The target is a cold-shock protein from Streptomyces.

Target sequence: MPNGIVKWFDSGRGVGVIAQDGAGREVVAYWSAIQGDQDRRLIEGERVLFNVTQDAAGIRADNIHRLPAG

Starting nanobody, numbered sequentially along the chain: QVQLVESGGGSVQAGGSLRLSCAASGSLSSRKFLGWFRQAPGKEREGVAALLVVADVTYYADSVKGRFTVSLDNAKNTVYLQMNSLKPEDTALYYCAATDRYLKEQLDPSKYDYWGQGTQVTVSA

Backbone model:
């Protein structure tokens, strides 16, 4: 699974961007793709694991897991 | 490169409406952000509206919220700015802009890469 850092997340609109490790393309992240039973939001600078899904609108992060600091 | 050309500017009385168009030489739907900016004489260029294309999410300056609407027509490869309830303070040269970066500062003109030459909007009292 790709690994990355949250570049920014707009919690009001439920959309943000993840910067993939290893010079991968930046991908859009929707709140609905965030996994877990807590707040479906991301924090700038937070590390995440995710899948990259391509659809007609472009590439996006899917199955997003928030990783603990450290 | 993408070339951007604005049209639809003109003179209108306060309370009136105008729709600006921005035609492009390359696909607008493949861009990350599309934006409208304006510059009044003696003032810095400021962000008016922006569209995160893939998500169809819009951002507006507080001074225009509820009055202006940005949209993209993929079939015509044209981005629009619908301006309603116009005020004399909206008088400015209006620019269309685009970038291939996902922006945190969606209304910051320094973050946009491609620019049109502008279309004048004049709102009289």
């Amino acid at each position: 699974m790709p690994n990355g850092i949250v570049k920014w997340f707009d919690s009001g609109r439920g959309v943000g961007v993840i910067a993939q490790d290893g010079a991968g393309r930046e991908v859009v992240a929707y709140w609905s793709a965030i996994q877990g039973d807590q707040d479906r939001r991301l924090i700038e600078g937070e590390r995440v694991l995710f899948n990259v899904t391509q659809d007609a609108a472009g590439i996006r992060a899917d199955n997003i897991h928030r990783l603990p600091a450290g | 490169q993408v070339q951007l050309v604005e049209s639809g500017g003109g003179s209108v009385q306060a309370g009136g409406s105008l729709r600006l168009s921005c035609a492009a030489s390359g696909s607008l739907s493949s861009r990350k952000f599309l934006g409208w900016f304006r510059q009044a004489p003696g003032k810095e260029r400021e962000g008016v509206a922006a569209l995160l294309v893939v998500a169809d999410v819009t951002y507006y300056a507080d001074s225009v919220k509820g009055r202006f609407t940005v949209s993209l027509d993929n079939a015509k490869n044209t981005v629009y700015l619908q301006m309603n309830s116009l005020k004399p303070e909206d008088t400015a040269l209006y620019y269309c802009a685009a970038t291939d970066r996902y922006l945190k500062e969606q209304l910051d003109p320094s973050k946009y890469d491609y620019w049109g030459q502008g279309t004048q909007v004049t709102v009289s009292a």

All structures and binding effects described here are computed predictions rather than measurements.

## Round 1: V57I

V57I, in the binder's CDR2 loop, is inferior to the starting design by the score. Isoleucine adds one carbon to a branched, nonpolar side chain. Neither design can be placed reliably on the target, so contacts cannot explain the loss. The starting design remains the template, the best design so far and the one on which the next mutation is made.

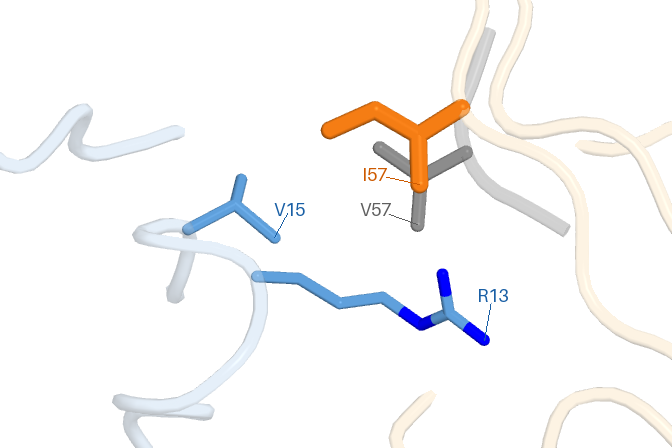
V57I with target R13 and V15; in close-ups the old side chain is gray, the new one orange and target residues blue. The close-ups each come from a single predicted structure, whose polar contacts are dashed; the text goes by what most predictions agree on, which may be fewer bonds.

## Round 2: L52I

L52I, also in CDR2, gives an inferior score. The side chain keeps its size while its branch moves closer to the backbone, and the binding mode stays uncertain.

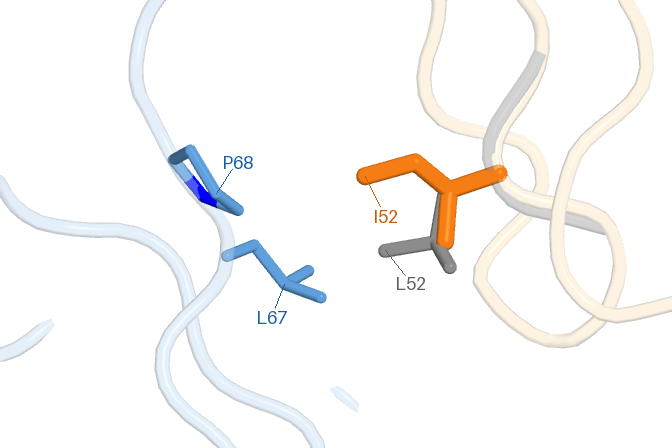
L52I with target L67 and P68, the old binder superposed on the new pose.

## Round 3: L52R

With L52R, the design is again inferior to the template. A long, positively charged side chain replaces the compact hydrocarbon, but no dependable interface emerges.

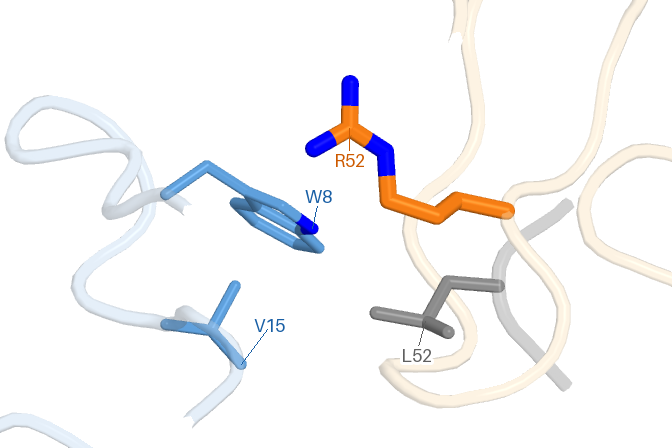
L52R with target W8 and V15.

## Round 4: Y59M

The CDR2 mutation Y59M proves inferior by the score. It trades an aromatic ring and its hydroxyl for a flexible thioether, and the complex is still too uncertain to show why that matters.

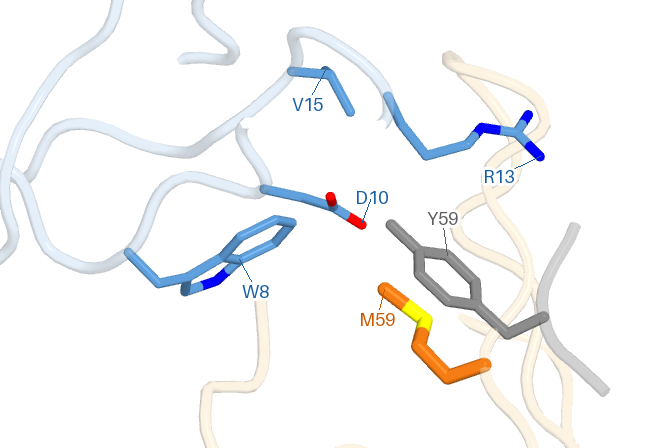
Y59M with target W8, D10, R13 and V15.

## Round 5: Y59Q

Y59Q is likewise inferior. A polar amide settles the pose no more than methionine does, and the template keeps its tyrosine.

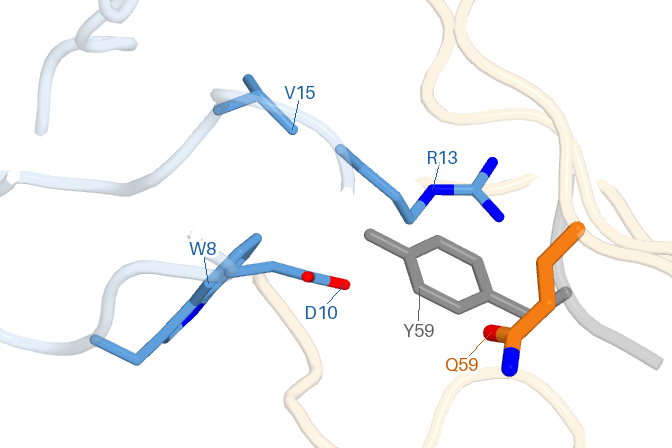
Y59Q with target W8, D10, R13 and V15.

## Round 6: L52F

L52F is far superior by the score and becomes the template. The nanobody now adopts a well-defined pose, with F52 resting against target W8, V15 and V28. These strand residues offer an aromatic and aliphatic surface, which a flat, nonpolar ring probably covers better than leucine, isoleucine or arginine can.

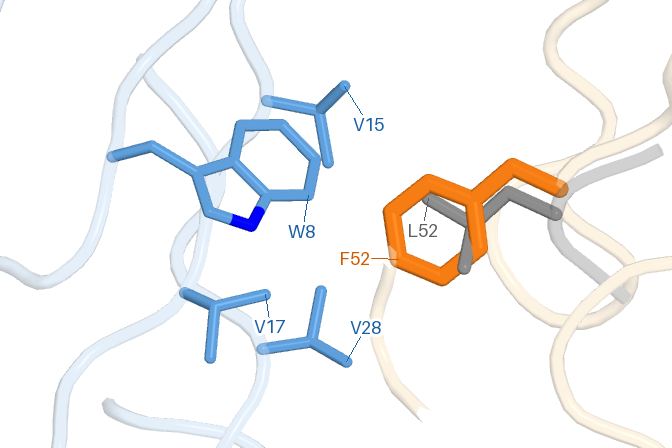
L52F with target W8, V15, V17 and V28.

## Round 7: Y59F

Y59F scores as inferior to the new template. Either ring lies against R13 in a target loop, and the variant even gains a backbone hydrogen bond between binder L103 and target W8. The contacts do not account for the loss, although the result suggests that the tyrosine hydroxyl is useful.

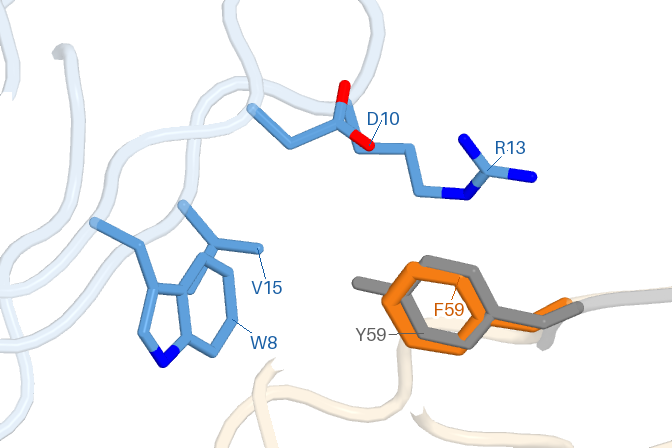
Y59F with target W8, D10, R13 and V15.

## Round 8: A55Y

A55Y, in CDR2, makes the design far inferior by the score. Alanine only grazes target V15 and Y30, yet with tyrosine the pose becomes unreliable. The position may have too little room for a ring: light contact need not mean free space.

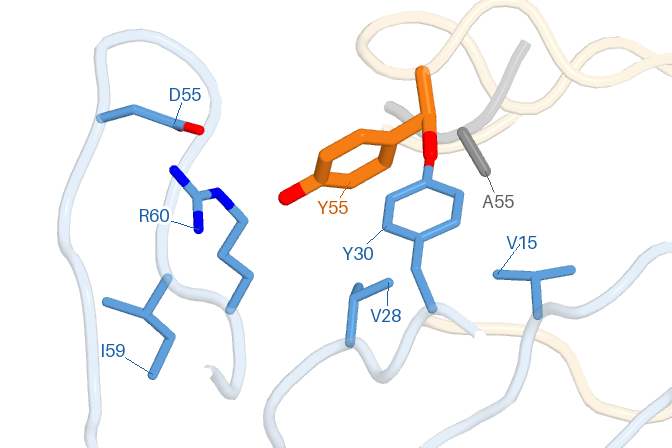
A55Y with target V15, V28, Y30, D55, I59 and R60.

## Round 9: F52Y

F52Y is far inferior to the template. One added hydroxyl costs the design its defined pose, in which phenylalanine covers target W8, V15 and V28. A likely cause is the penalty for burying a polar group against this nonpolar patch, though the extra length may also interfere.

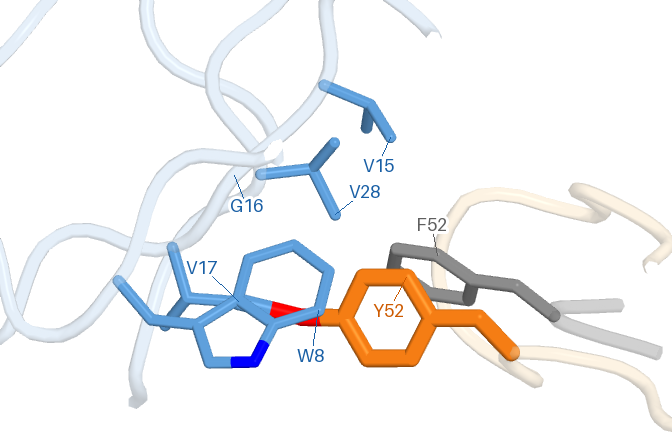
F52Y with target W8, V15, G16, V17 and V28.

## Round 10: V57Y

For V57Y, the score is far inferior as well. The template's valine sits against target R13, whereas the tyrosine variant cannot be positioned with confidence. Aromatic rings often pair well with arginine, but this one may be too bulky for the site.

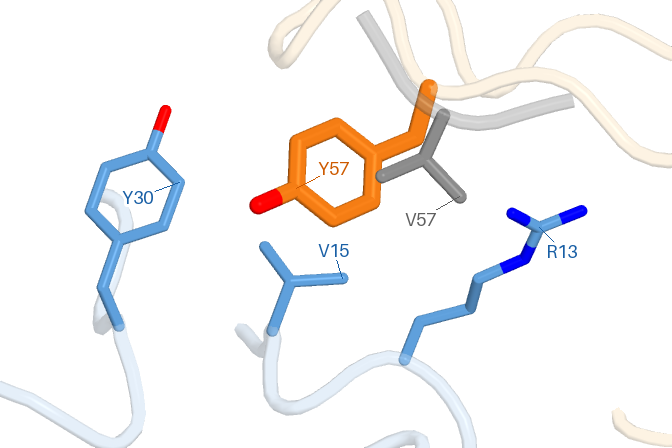
V57Y with target R13, V15 and Y30.

## Round 11: V57E

V57E comes out inferior by the score. Glutamate keeps the packing against target R13 and adds a salt bridge to it, while binder A55 settles onto target V15. The ion pair may not repay the cost of stripping water from the carboxylate. Valine stays.

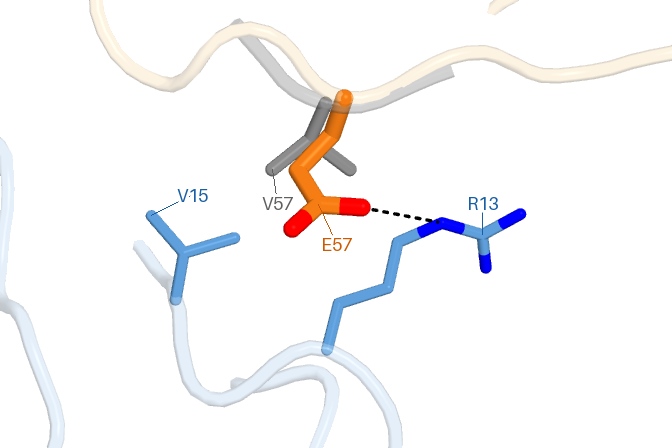
V57E with target R13 and V15.

## Round 12: Q106L

Q106L, in the binder's CDR3 loop, is inferior to the template. Glutamine brushes target W8, but leucine finds no lasting contact, so its hydrophobic surface apparently goes unused. A new hydrogen bond between binder Y59 and target D10 does not rescue the variant.

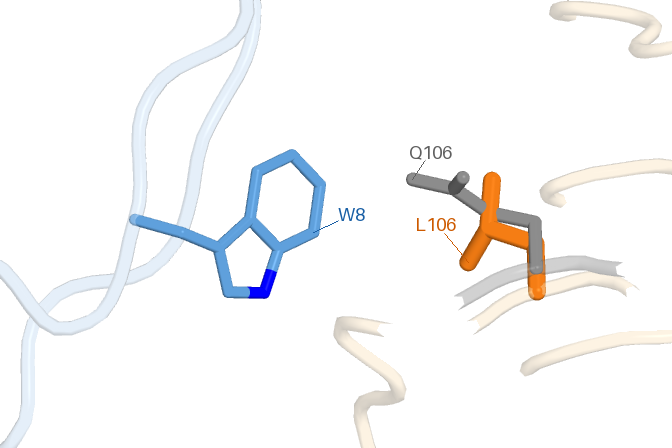
Q106L with target W8.

## Round 13: L103K

Another CDR3 mutation, L103K, yields an inferior score. Leucine's faint contact with target W8 gives way to a positive charge near target K7. Repulsion plausibly outweighs the gains elsewhere: binder F33 meets target W8, binder Y59 hydrogen-bonds to target D10, and binder Y102 forms a backbone hydrogen bond with target K7.

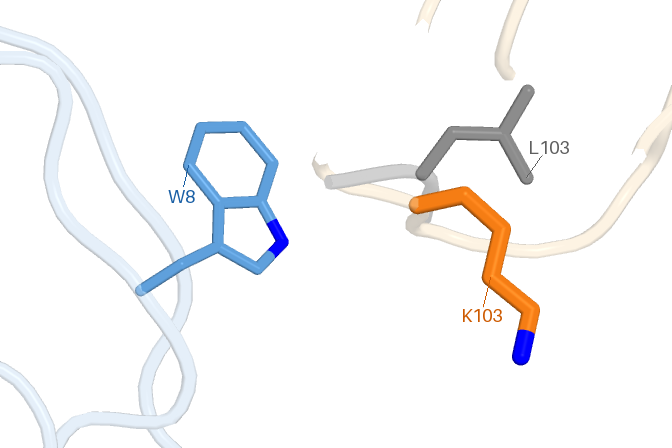
L103K with target W8.

## Round 14: Y102G

Y102G is inferior by the score. This CDR3 tyrosine lies across target V17, E26 and V28, whereas glycine makes backbone hydrogen bonds with target K7, W8 and E26. Binder K32, F52 and V54 pick up packing against target E26, V17 and V28, respectively. The rearrangement seems to compensate only partly for the missing ring.

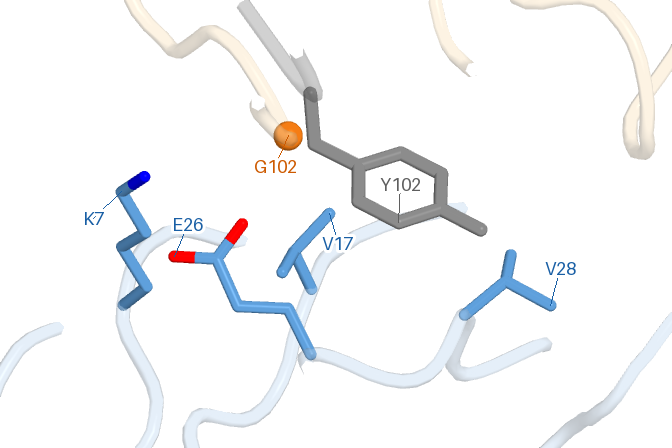
Y102G with target K7, V17, E26 and V28.

## Round 15: Y102R

Y102R leaves the design far inferior, without a trustworthy pose. Arginine could in principle pair with target E26, but the tyrosine also covers target V17 and V28, which are probably poor neighbors for a charge.

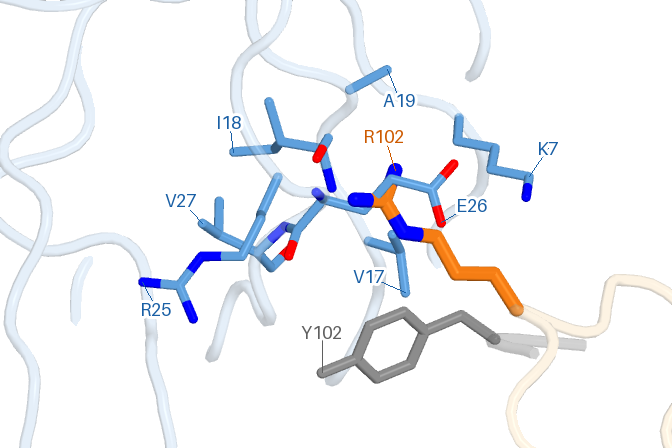
Y102R superposed on the earlier design's pose, with target residues including K7, V17, R25 and E26.

## Round 16: Q106R

Q106R is superior by the score and joins L52F in the template. Where glutamine scarcely reaches target W8, arginine packs against it, perhaps through a cation–π attraction that neither glutamine nor leucine can offer.

Binder Y102 gains a backbone hydrogen bond with target W8, and binder Y59 a hydrogen bond to target D10. The latter also appears with Q106L and L103K, so it does not by itself ensure an improvement.

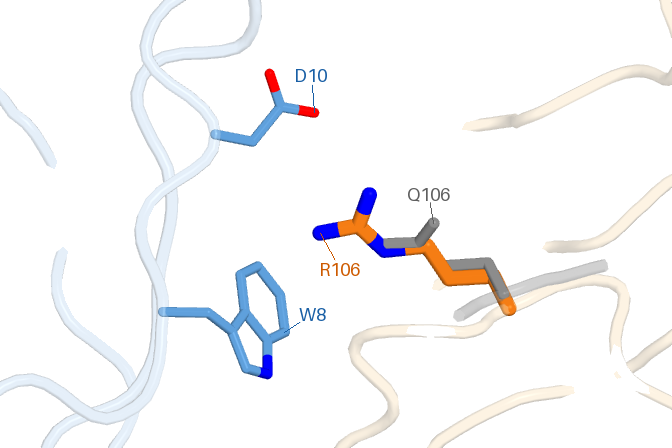
Q106R with target W8 and D10.

## Round 17: Y102E

Y102E is far inferior to the updated template. Tyrosine provides packing against target V17, E26 and V28 and the backbone bond with target W8, while glutamate gives no reliable complex. Repulsion from target E26 may contribute. Since both charges fare very poorly here and glycine costs less, however, charge beside the two valines is the more general explanation to suspect.

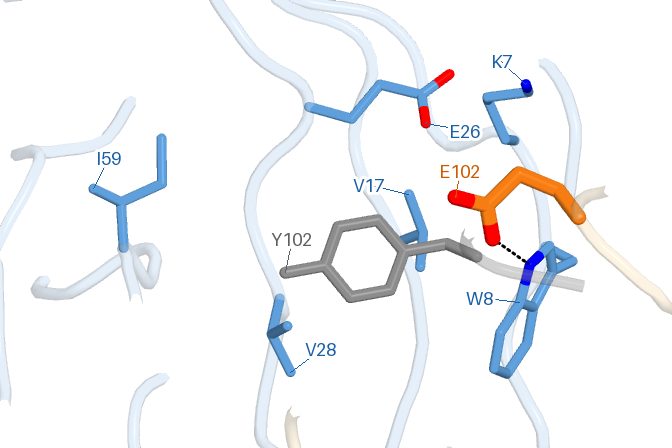
Y102E with target K7, W8, V17, E26, V28 and I59.

## Round 18: V54Y

V54Y, in CDR2, earns a superior score and is kept. Valine contacts only target A57. Tyrosine extends over target V28, Y30, D55, A57, G58 and R60 and hydrogen-bonds to that aspartate. This mixed surface of strand and loop residues appears to suit a broad ring with a polar tip.

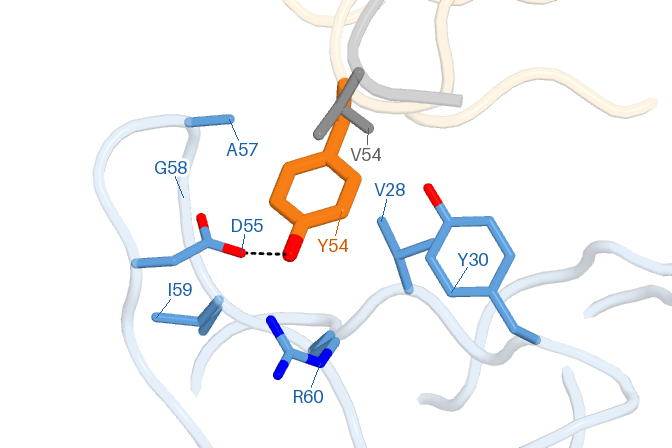
V54Y with target V28, Y30, D55, A57, G58, I59 and R60.

## The resulting design

The best design carries L52F+V54Y+Q106R. It is far superior to the starting nanobody by the score, and its interface is predicted with confidence.

Final sequence: QVQLVESGGGSVQAGGSLRLSCAASGSLSSRKFLGWFRQAPGKEREGVAALFVYADVTYYADSVKGRFTVSLDNAKNTVYLQMNSLKPEDTALYYCAATDRYLKERLDPSKYDYWGQGTQVTVSA

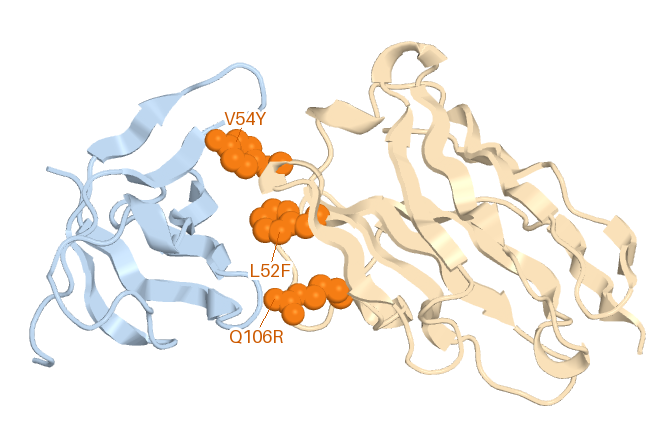
The final complex, with the target pale blue, the binder pale orange and side chains that differ from the start as orange spheres.

## What the target asks of a binder

The predictions favor aromatic side chains spread over the target's exposed strands. Binder position 52 does best with phenylalanine on target W8, V15 and V28. Tyrosine suits binder position 54, where it finds a polar partner in target D55, and position 102, where it covers target V17, E26 and V28. Arginine is preferred at binder position 106, against target W8.

Around this center, the models favor keeping binder V57 and Y59 against target R13, with the tyrosine bonded to target D10, and the binder's small A55 beside target Y30. Binder T58 makes a backbone hydrogen bond with target R13, and binder K104 touches target W8 and forms a salt bridge with target E44, although neither position is tested by mutation.

The predictions argue against a hydroxyl on the ring at binder position 52, bulky tyrosine at 55 or 57, either charge at 102, lysine at 103 and leaucine at 106. They reward a side chain that fits its local surface more consistently than they reward an extra hydrogen bond or salt bridge.